The target was HybF, a hydrogenase maturation factor from Salmonella typhimurium. Its site comprised two helices and an adjoining loop, with hydrophobic side chains bordered by polar and charged ones.

Target sequence: MHELSLCQSAVEIIQQQAEQHGVARVTGVWLEIGALSCVEERAVRFSFDIACQGTLAQGCELHIDYRPAQAWCWDCSQVVEILRHDAQCPHCHGDRLRVDTGDSLKVKSIEVE

Starting minibinder, 84 residues: SNHRANRAAAEAIRELKELFLQVIKIFKNPEGASEEERERVRRKLRRIKRRVERKLRRGDYASEAQREIYELMVEGIEMMIRQL

Backbone model:
């Protein structure tokens, strides 16, 4: 569900940017996905491929980069980065973390011809 | 011939894209879609899935790349039906 809508929106943005800049074809796309997002990579790859059908990005290479989540550590009062839901603070090893959940998927960059 | 297999694959992908957009519309406004409408979309998705599964079983594809596309389509259709 979430992956389908995010991928379709991402491809619409890519198509608009490609058209605006007179690009002939989009050959590569780098997506950034939050490391703690509940999205499955296979679902993202399927959704993105289908969303690209009939666009300038059809057949492009898809690259997925995982973005660390930011969390507030109540034990040492600082922002830390974590990659897993069960992570401890990398500084004090405490487990009292408030995780910020932002956008789960963003277009990081594109390669064009 | 490869021409026939390529046309069939393109048609199946086009049909799937149309349903994919309908599924997204339902997910964006769940209360705007009746259970009857959801089931109608599921039936169309199942029809495409069965057709593609038959092509996979029969080896009715032009290339290994096309076979892989068909497998991805089946998996993605199952995901959409589960979410509807």
């Amino acid at each position: 569900m979430h992956e389908l809508s995010l991928c379709q929106s991402a491809v619409e943005i890519i198509q608009q940017q490609a058209e605006q800049h007179g690009v002939a074809r989009v050959t590569g796309v780098w997506l950034e996905i939050g490391a703690l997002s509940c999205v499955e990579e296979r679902a993202v790859r399927f959704s993105f491929d289908i969303a690209c059908q009939g666009t300038l990005a059809q057949g492009c290479e898809l690259h997925i980069d995982y973005r660390p989540a930011q969390a507030w550590c109540w034990d040492c009062s600082q922002v830390v980065e974590i990659l897993r839901h069960d992570a401890q603070c990398p500084h004090c090893h405490g487990d009292r973390l408030r995780v910020d959940t932002g956008d789960s998927l963003k277009v990081k960059s594109i390669e064009v011809e | 011939s490869n021409h026939r297999a390529n046309r069939a694959a393109a048609e199946a992908i086009r049909e799937l894209k149309e349903l994919f957009l309908q599924v997204i519309k339902i997910f964006k406004n769940p209360e705007g879609a009746s259970e009857e409408e959801r089931e109608r979309v599921r039936r169309k998705l199942r029809r495409i899935k069965r057709r593609v599964e038959r092509k996979l079983r029969r080896g009715d594809y032009a290339s290994e790349a096309q076979r892989e596309i068909y497998e991805l389509m089946v998996e993605g259709i199952e995901m959409m039906i589960r979410q509807l």

The binder faced this site with helices 1 and 3. All structures and binding outcomes here were computed predictions, not measurements.

## Candidate 1: Phe27Leu

In predicted binding, the Phe27Leu variant was improved, and it became the running best. On helix 1, Phe27 had rested against target Met1 and Leu4, whereas leucine only grazed Met1. The aromatic ring seemed dispensable, though reduced contact did not explain the gain.

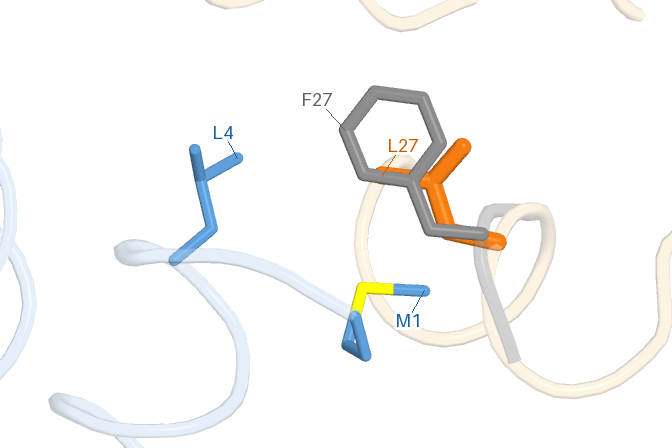
Phe27Leu, with the old side chain in gray, the new one in orange, and target Met1 and Leu4 in blue. In every panel, a dashed line is a polar contact in that particular model; only those that persist from model to model count as bonds in the text.

## Candidate 2: Lys17Arg and Ile24Trp

Lys17Arg with Ile24Trp, both on helix 1, was strongly unfavorable for predicted binding. Lys17 had hydrogen-bonded to the backbone of target Ala51 and Gln53, and Ile24 had met target Leu4 and Gln8. The variant could not be placed reliably. Either larger side chain might have crowded the interface.

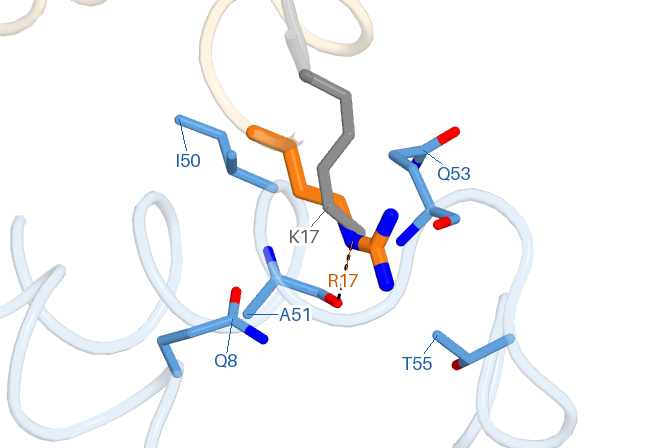
Lys17Arg beside target Ile50, Ala51 and Gln53.

## Candidate 3: Met80Gln

Against the running best, Met80Gln was predicted to bind far more weakly. Met80, on helix 3, had lain against target Leu4, and the variant had no dependable pose. Glutamine is similar in size, so the likely problem was a polar amide on a hydrophobic surface.

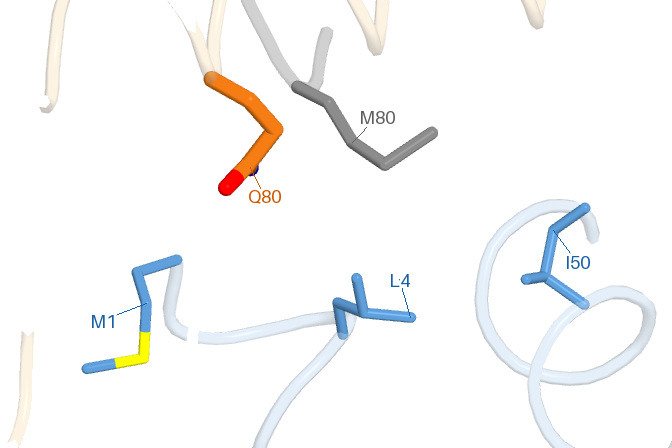
Met80Gln with target Met1, Leu4 and Ile50.

## Candidate 4: Glu75Arg

Modelled binding was severely impaired by Glu75Arg. On helix 3, Glu75 had formed a salt bridge with target Arg42. Arginine found no stable partner, and binder Met80 lost its contact with target Leu4. The change probably replaced attraction with repulsion.

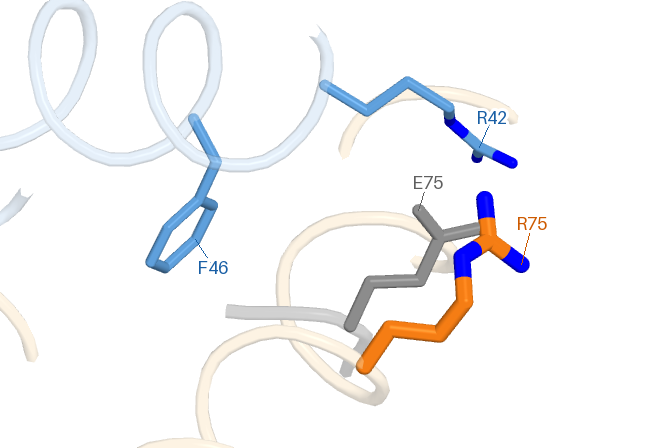
Glu75Arg near target Arg42 and Phe46.

## Candidate 5: Glu75Phe and Gly76Tyr

The computed effect of Glu75Phe with Gly76Tyr was unfavorable. The helix 3 salt bridge disappeared, while Tyr76 reached target Met1, Leu4 and Phe46 and hydrogen-bonded to target Glu3. The binder shifted, and its Phe20 left target Ser47, Ile50 and Ala51 for Met1. The new contacts apparently did not repay those lost.

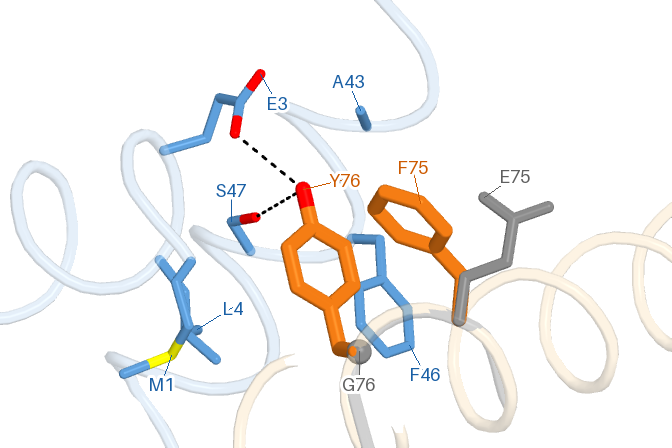
Gly76Tyr and Glu75Phe near target Met1, Glu3, Leu4 and Phe46, with the old binder laid onto the new pose.

## Candidate 6: Phe20Asn, Lys28Ser and Leu72Tyr

The variant carrying Phe20Asn, Lys28Ser and Leu72Tyr was expected to bind much more weakly than the running best. On helix 1, Phe20 had spanned target Leu4, Ser47, Ile50 and Ala51. Asparagine hydrogen-bonded to Ser47 and retained Ile50, but lost the others. Ser28 gave up only marginal contacts, and Tyr72, on helix 3, kept target Phe46 while adding a hydrogen bond to target Asp49.

The binder also moved, taking its Ile24 and Met80 off target Leu4. Losing the Phe20 ring was a plausible cause, though this candidate did not isolate it.

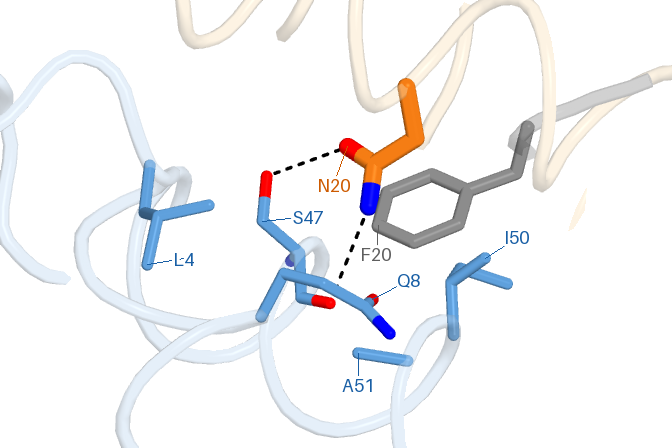
Phe20Asn among target Leu4, Ser47, Ile50 and Ala51.

## Candidate 7: Glu18Arg, Ile24Val and Leu72Glu

Predicted binding improved with Glu18Arg, Ile24Val and Leu72Glu, and all three entered the running best. Position 18, on helix 1, had no lasting target contact before or after. Val24 kept target Leu4 and Gln8 and added Ser5, while Glu72 largely gave up leucine's packing against target Phe46. The smaller valine may have fitted better, but no single change could be credited.

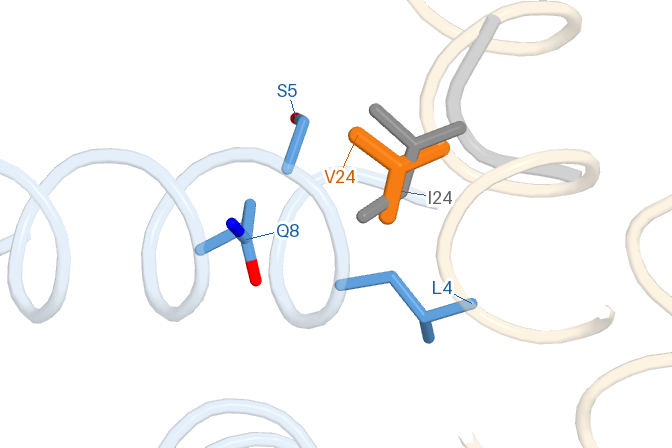
Ile24Val beside target Leu4, Ser5 and Gln8.

## Candidate 8: Leu21Ser, Val24Leu and Met80Ser

Together, Leu21Ser, Val24Leu and Met80Ser were highly unfavorable for modelled binding. Leu21, on helix 1, had touched target Gln8, Val24 had sat on the same target helix, and Met80 had covered target Leu4 and Phe46. No trustworthy pose emerged. The serines removed hydrophobic surface, a plausible cost given Met80Gln, though Leu24 could also have contributed.

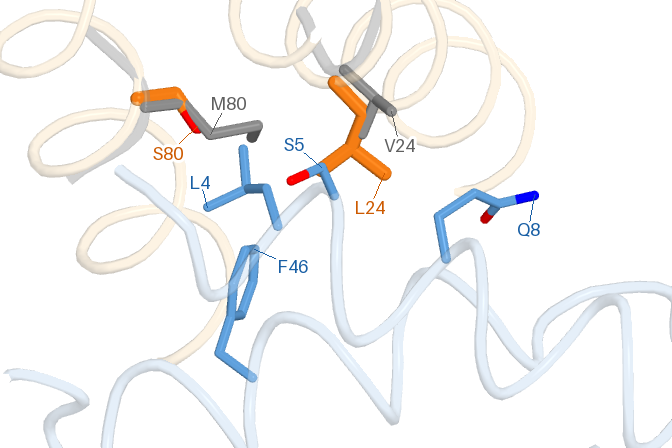
Val24Leu and Met80Ser near target Leu4, Ser5, Gln8 and Phe46, with the variant laid onto the earlier design's pose.

## Candidate 9: Gly76Tyr

Compared with the running best, Gly76Tyr alone was predicted to bind more weakly. Glycine had only brushed target Phe46, whereas tyrosine packed against it and hydrogen-bonded to target Ser47. However, binder Phe20, Val23 and Met79 lost contact with target Ser47, Leu4 and Phe46, respectively. Glycine probably left room for these residues to settle.

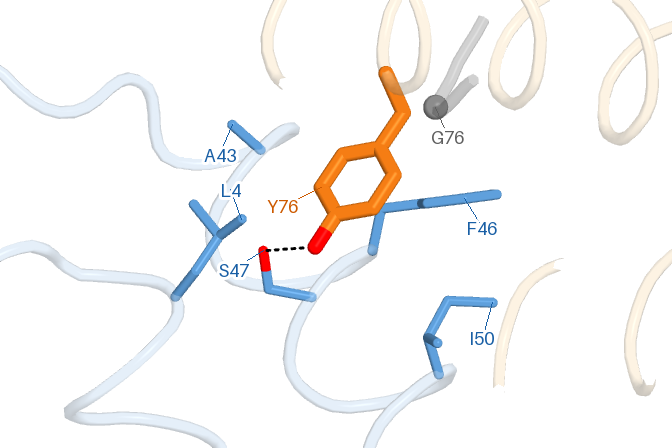
Gly76Tyr with target Leu4, Phe46 and Ser47.

## Candidate 10: Ile69Tyr and Glu72Leu

Computed binding was improved by Ile69Tyr with Glu72Leu, and both helix 3 changes were carried forward. Ile69 had lacked a steady partner, but Tyr69 lay against target Asp49 and hydrogen-bonded to it. The restored Leu72 met target Arg42, Arg45 and Phe46, while binder Val24 lost target Gln8. Either change could have helped: a tyrosine hydroxyl suits a carboxylate, and leucine suits an aromatic ring and the hydrocarbon stems of arginines.

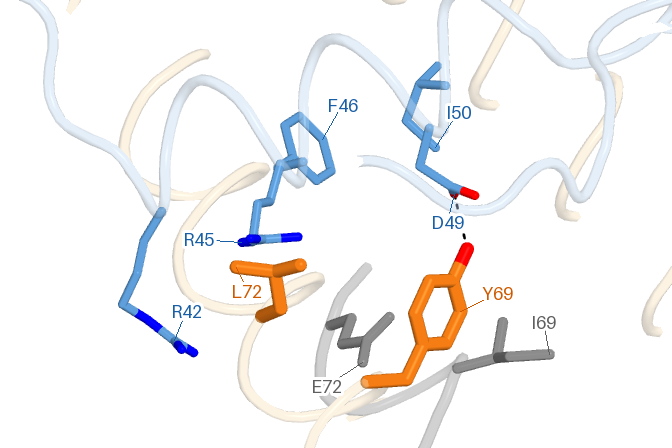
Glu72Leu and Ile69Tyr with target Arg42, Arg45, Phe46 and Asp49.

## Candidate 11: Phe20His and Tyr69Ile

The predicted effect of Phe20His with Tyr69Ile was strongly unfavorable. The pair put a smaller, more polar ring where Phe20 had bridged target Leu4 and Ile50, and removed the hydroxyl that had bonded to target Asp49. Both could have mattered, but the pose was too uncertain to interpret.

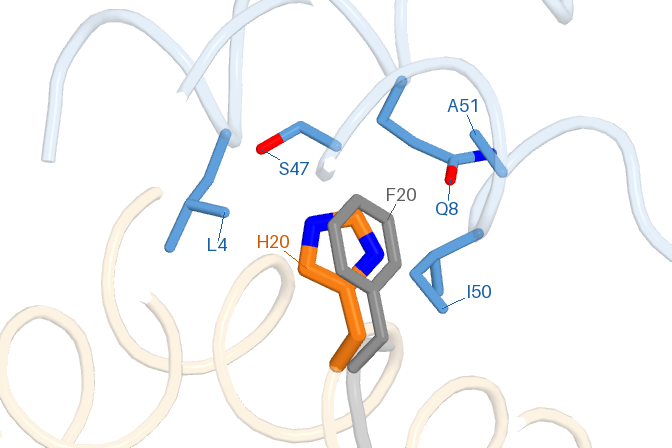
Phe20His with target Leu4, Gln8, Ser47, Ile50 and Ala51.

## Candidate 12: Glu75Lys

Glu75Lys was expected to bind far more weakly than the running best. The salt bridge to target Arg42 gave way to a glancing contact, and new packing by binder Val24 and Leu27 did not compensate. As with arginine, a positive charge appeared ill suited to this position.

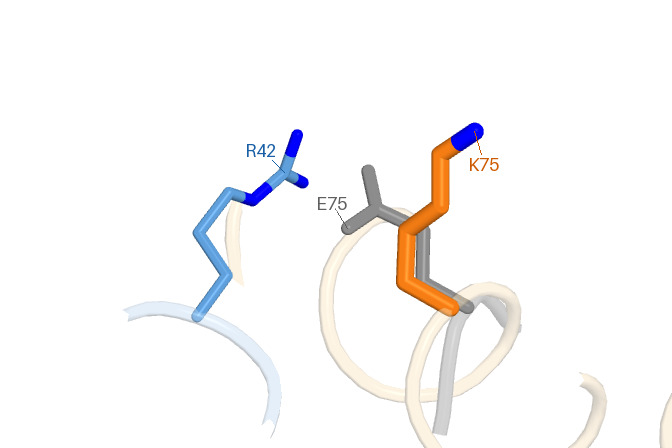
Glu75Lys beside target Arg42.

## Candidate 13: Phe20Val

In modelled binding, the Phe20Val variant was greatly impaired. Valine retained target Leu4 and Ile50 but lost Gln8, Ser47 and Ala51, and binder Val23 and Met79 came off target Leu4. This isolated change suggested that hydrophobicity was not enough without the ring's reach.

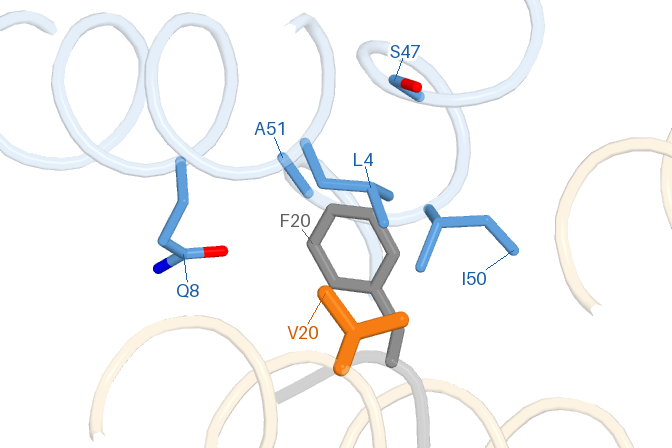
Phe20Val among target Leu4, Gln8, Ser47, Ile50 and Ala51.

## Candidate 14: Ala65Glu and Tyr70Met

Ala65Glu with Tyr70Met was about neutral for predicted binding, so neither was kept. These helix 3 positions made no persistent target contact in either form. Binder Met73 gained contacts with target Phe46 and Ile50, without evident benefit.

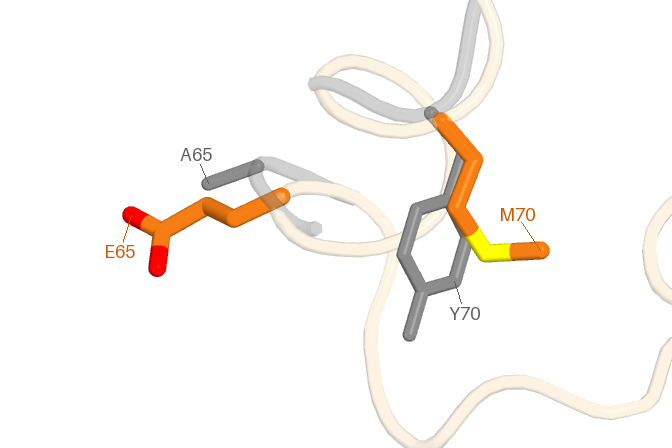
Ala65Glu and Tyr70Met, with no target residue close enough to be drawn.

## Candidate 15: Lys17Gln

Relative to the running best, Lys17Gln was predicted to bind more weakly. Glutamine still touched target Ile50 and Gln53, but lost the packing on Ala51 and the backbone hydrogen bonds to Ala51 and Gln53. Lysine's long, positive side chain probably better suited the carbonyls exposed at the end of that target helix.

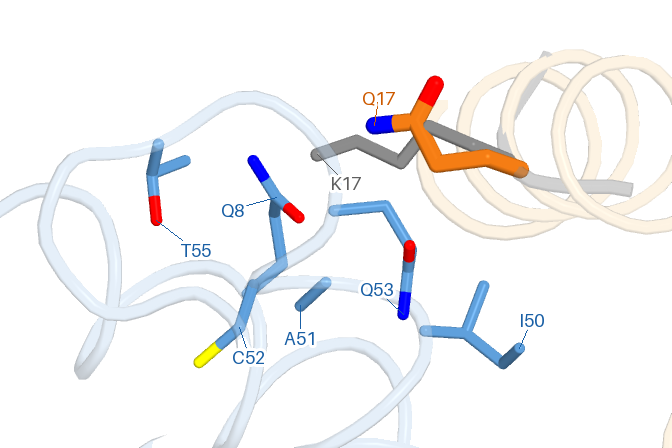
Lys17Gln near target Ile50, Ala51, Cys52 and Gln53.

## Candidate 16: Phe20Met and Gly76Ile

Computed binding was severely impaired by Phe20Met with Gly76Ile. Like valine, Met20 held only target Leu4 and Ile50. Ile76 packed against target Met1 and Phe46, while binder Val23 and Met79 lost target Leu4. Earlier candidates made both the missing ring and the added bulk plausible causes.

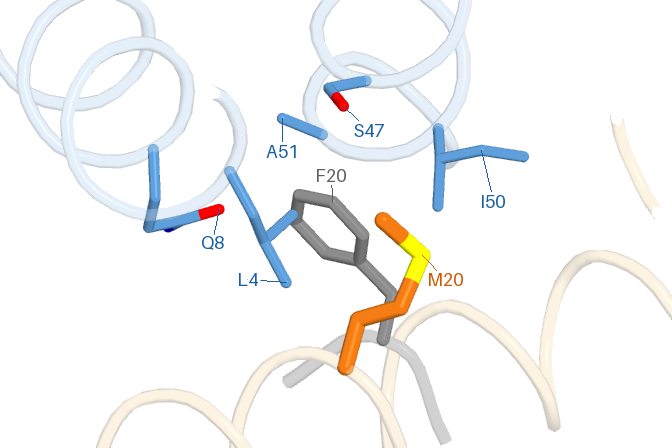
Phe20Met with target Leu4, Gln8, Ser47, Ile50 and Ala51.

## The resulting design

Candidate 10 was the best overall and was predicted to bind far better than the start, with a confidently modelled interface. It carried Glu18Arg, Ile24Val, Phe27Leu and Ile69Tyr, with position 72 back at leucine.

Final sequence: SNHRANRAAAEAIRELKRLFLQVVKILKNPEGASEEERERVRRKLRRIKRRVERKLRRGDYASEAQREYYELMVEGIEMMIRQL

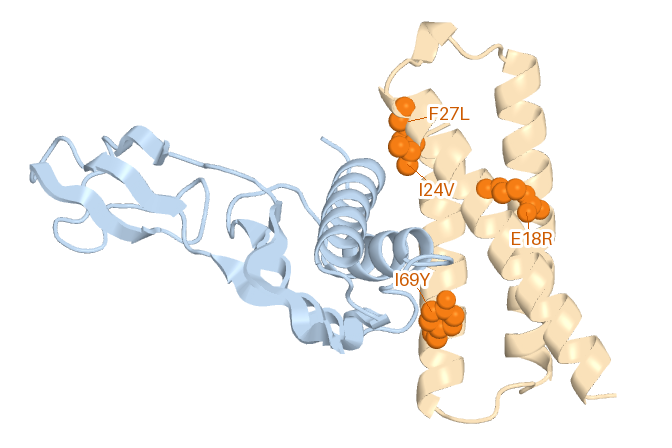
The final complex, with the target in pale blue, the binder in pale orange and side chains that differ from the start as orange spheres.

The predictions favored a hydrophobic center over target Leu4, Phe46 and Ile50, built on binder Phe20's aromatic ring and the nonpolar Met80, with Leu16, Val23, Val24 and Met79 alongside. At the edges, they favored an acidic Glu75 facing target Arg42 and a long hydrogen-bond donor, Lys17, reaching the target backbone. Leucine was preferred to phenylalanine at binder position 27. Tyr69 against target Asp49 and Leu72 against target Phe46 were supported only as a pair, and Val24 only within a group.

On the binder, the predictions disfavored smaller or more polar residues at 20, polar ones at 80, positive charge at 75 and bulk in place of Gly76. New hydrogen bonds did not rescue variants that disturbed the central packing.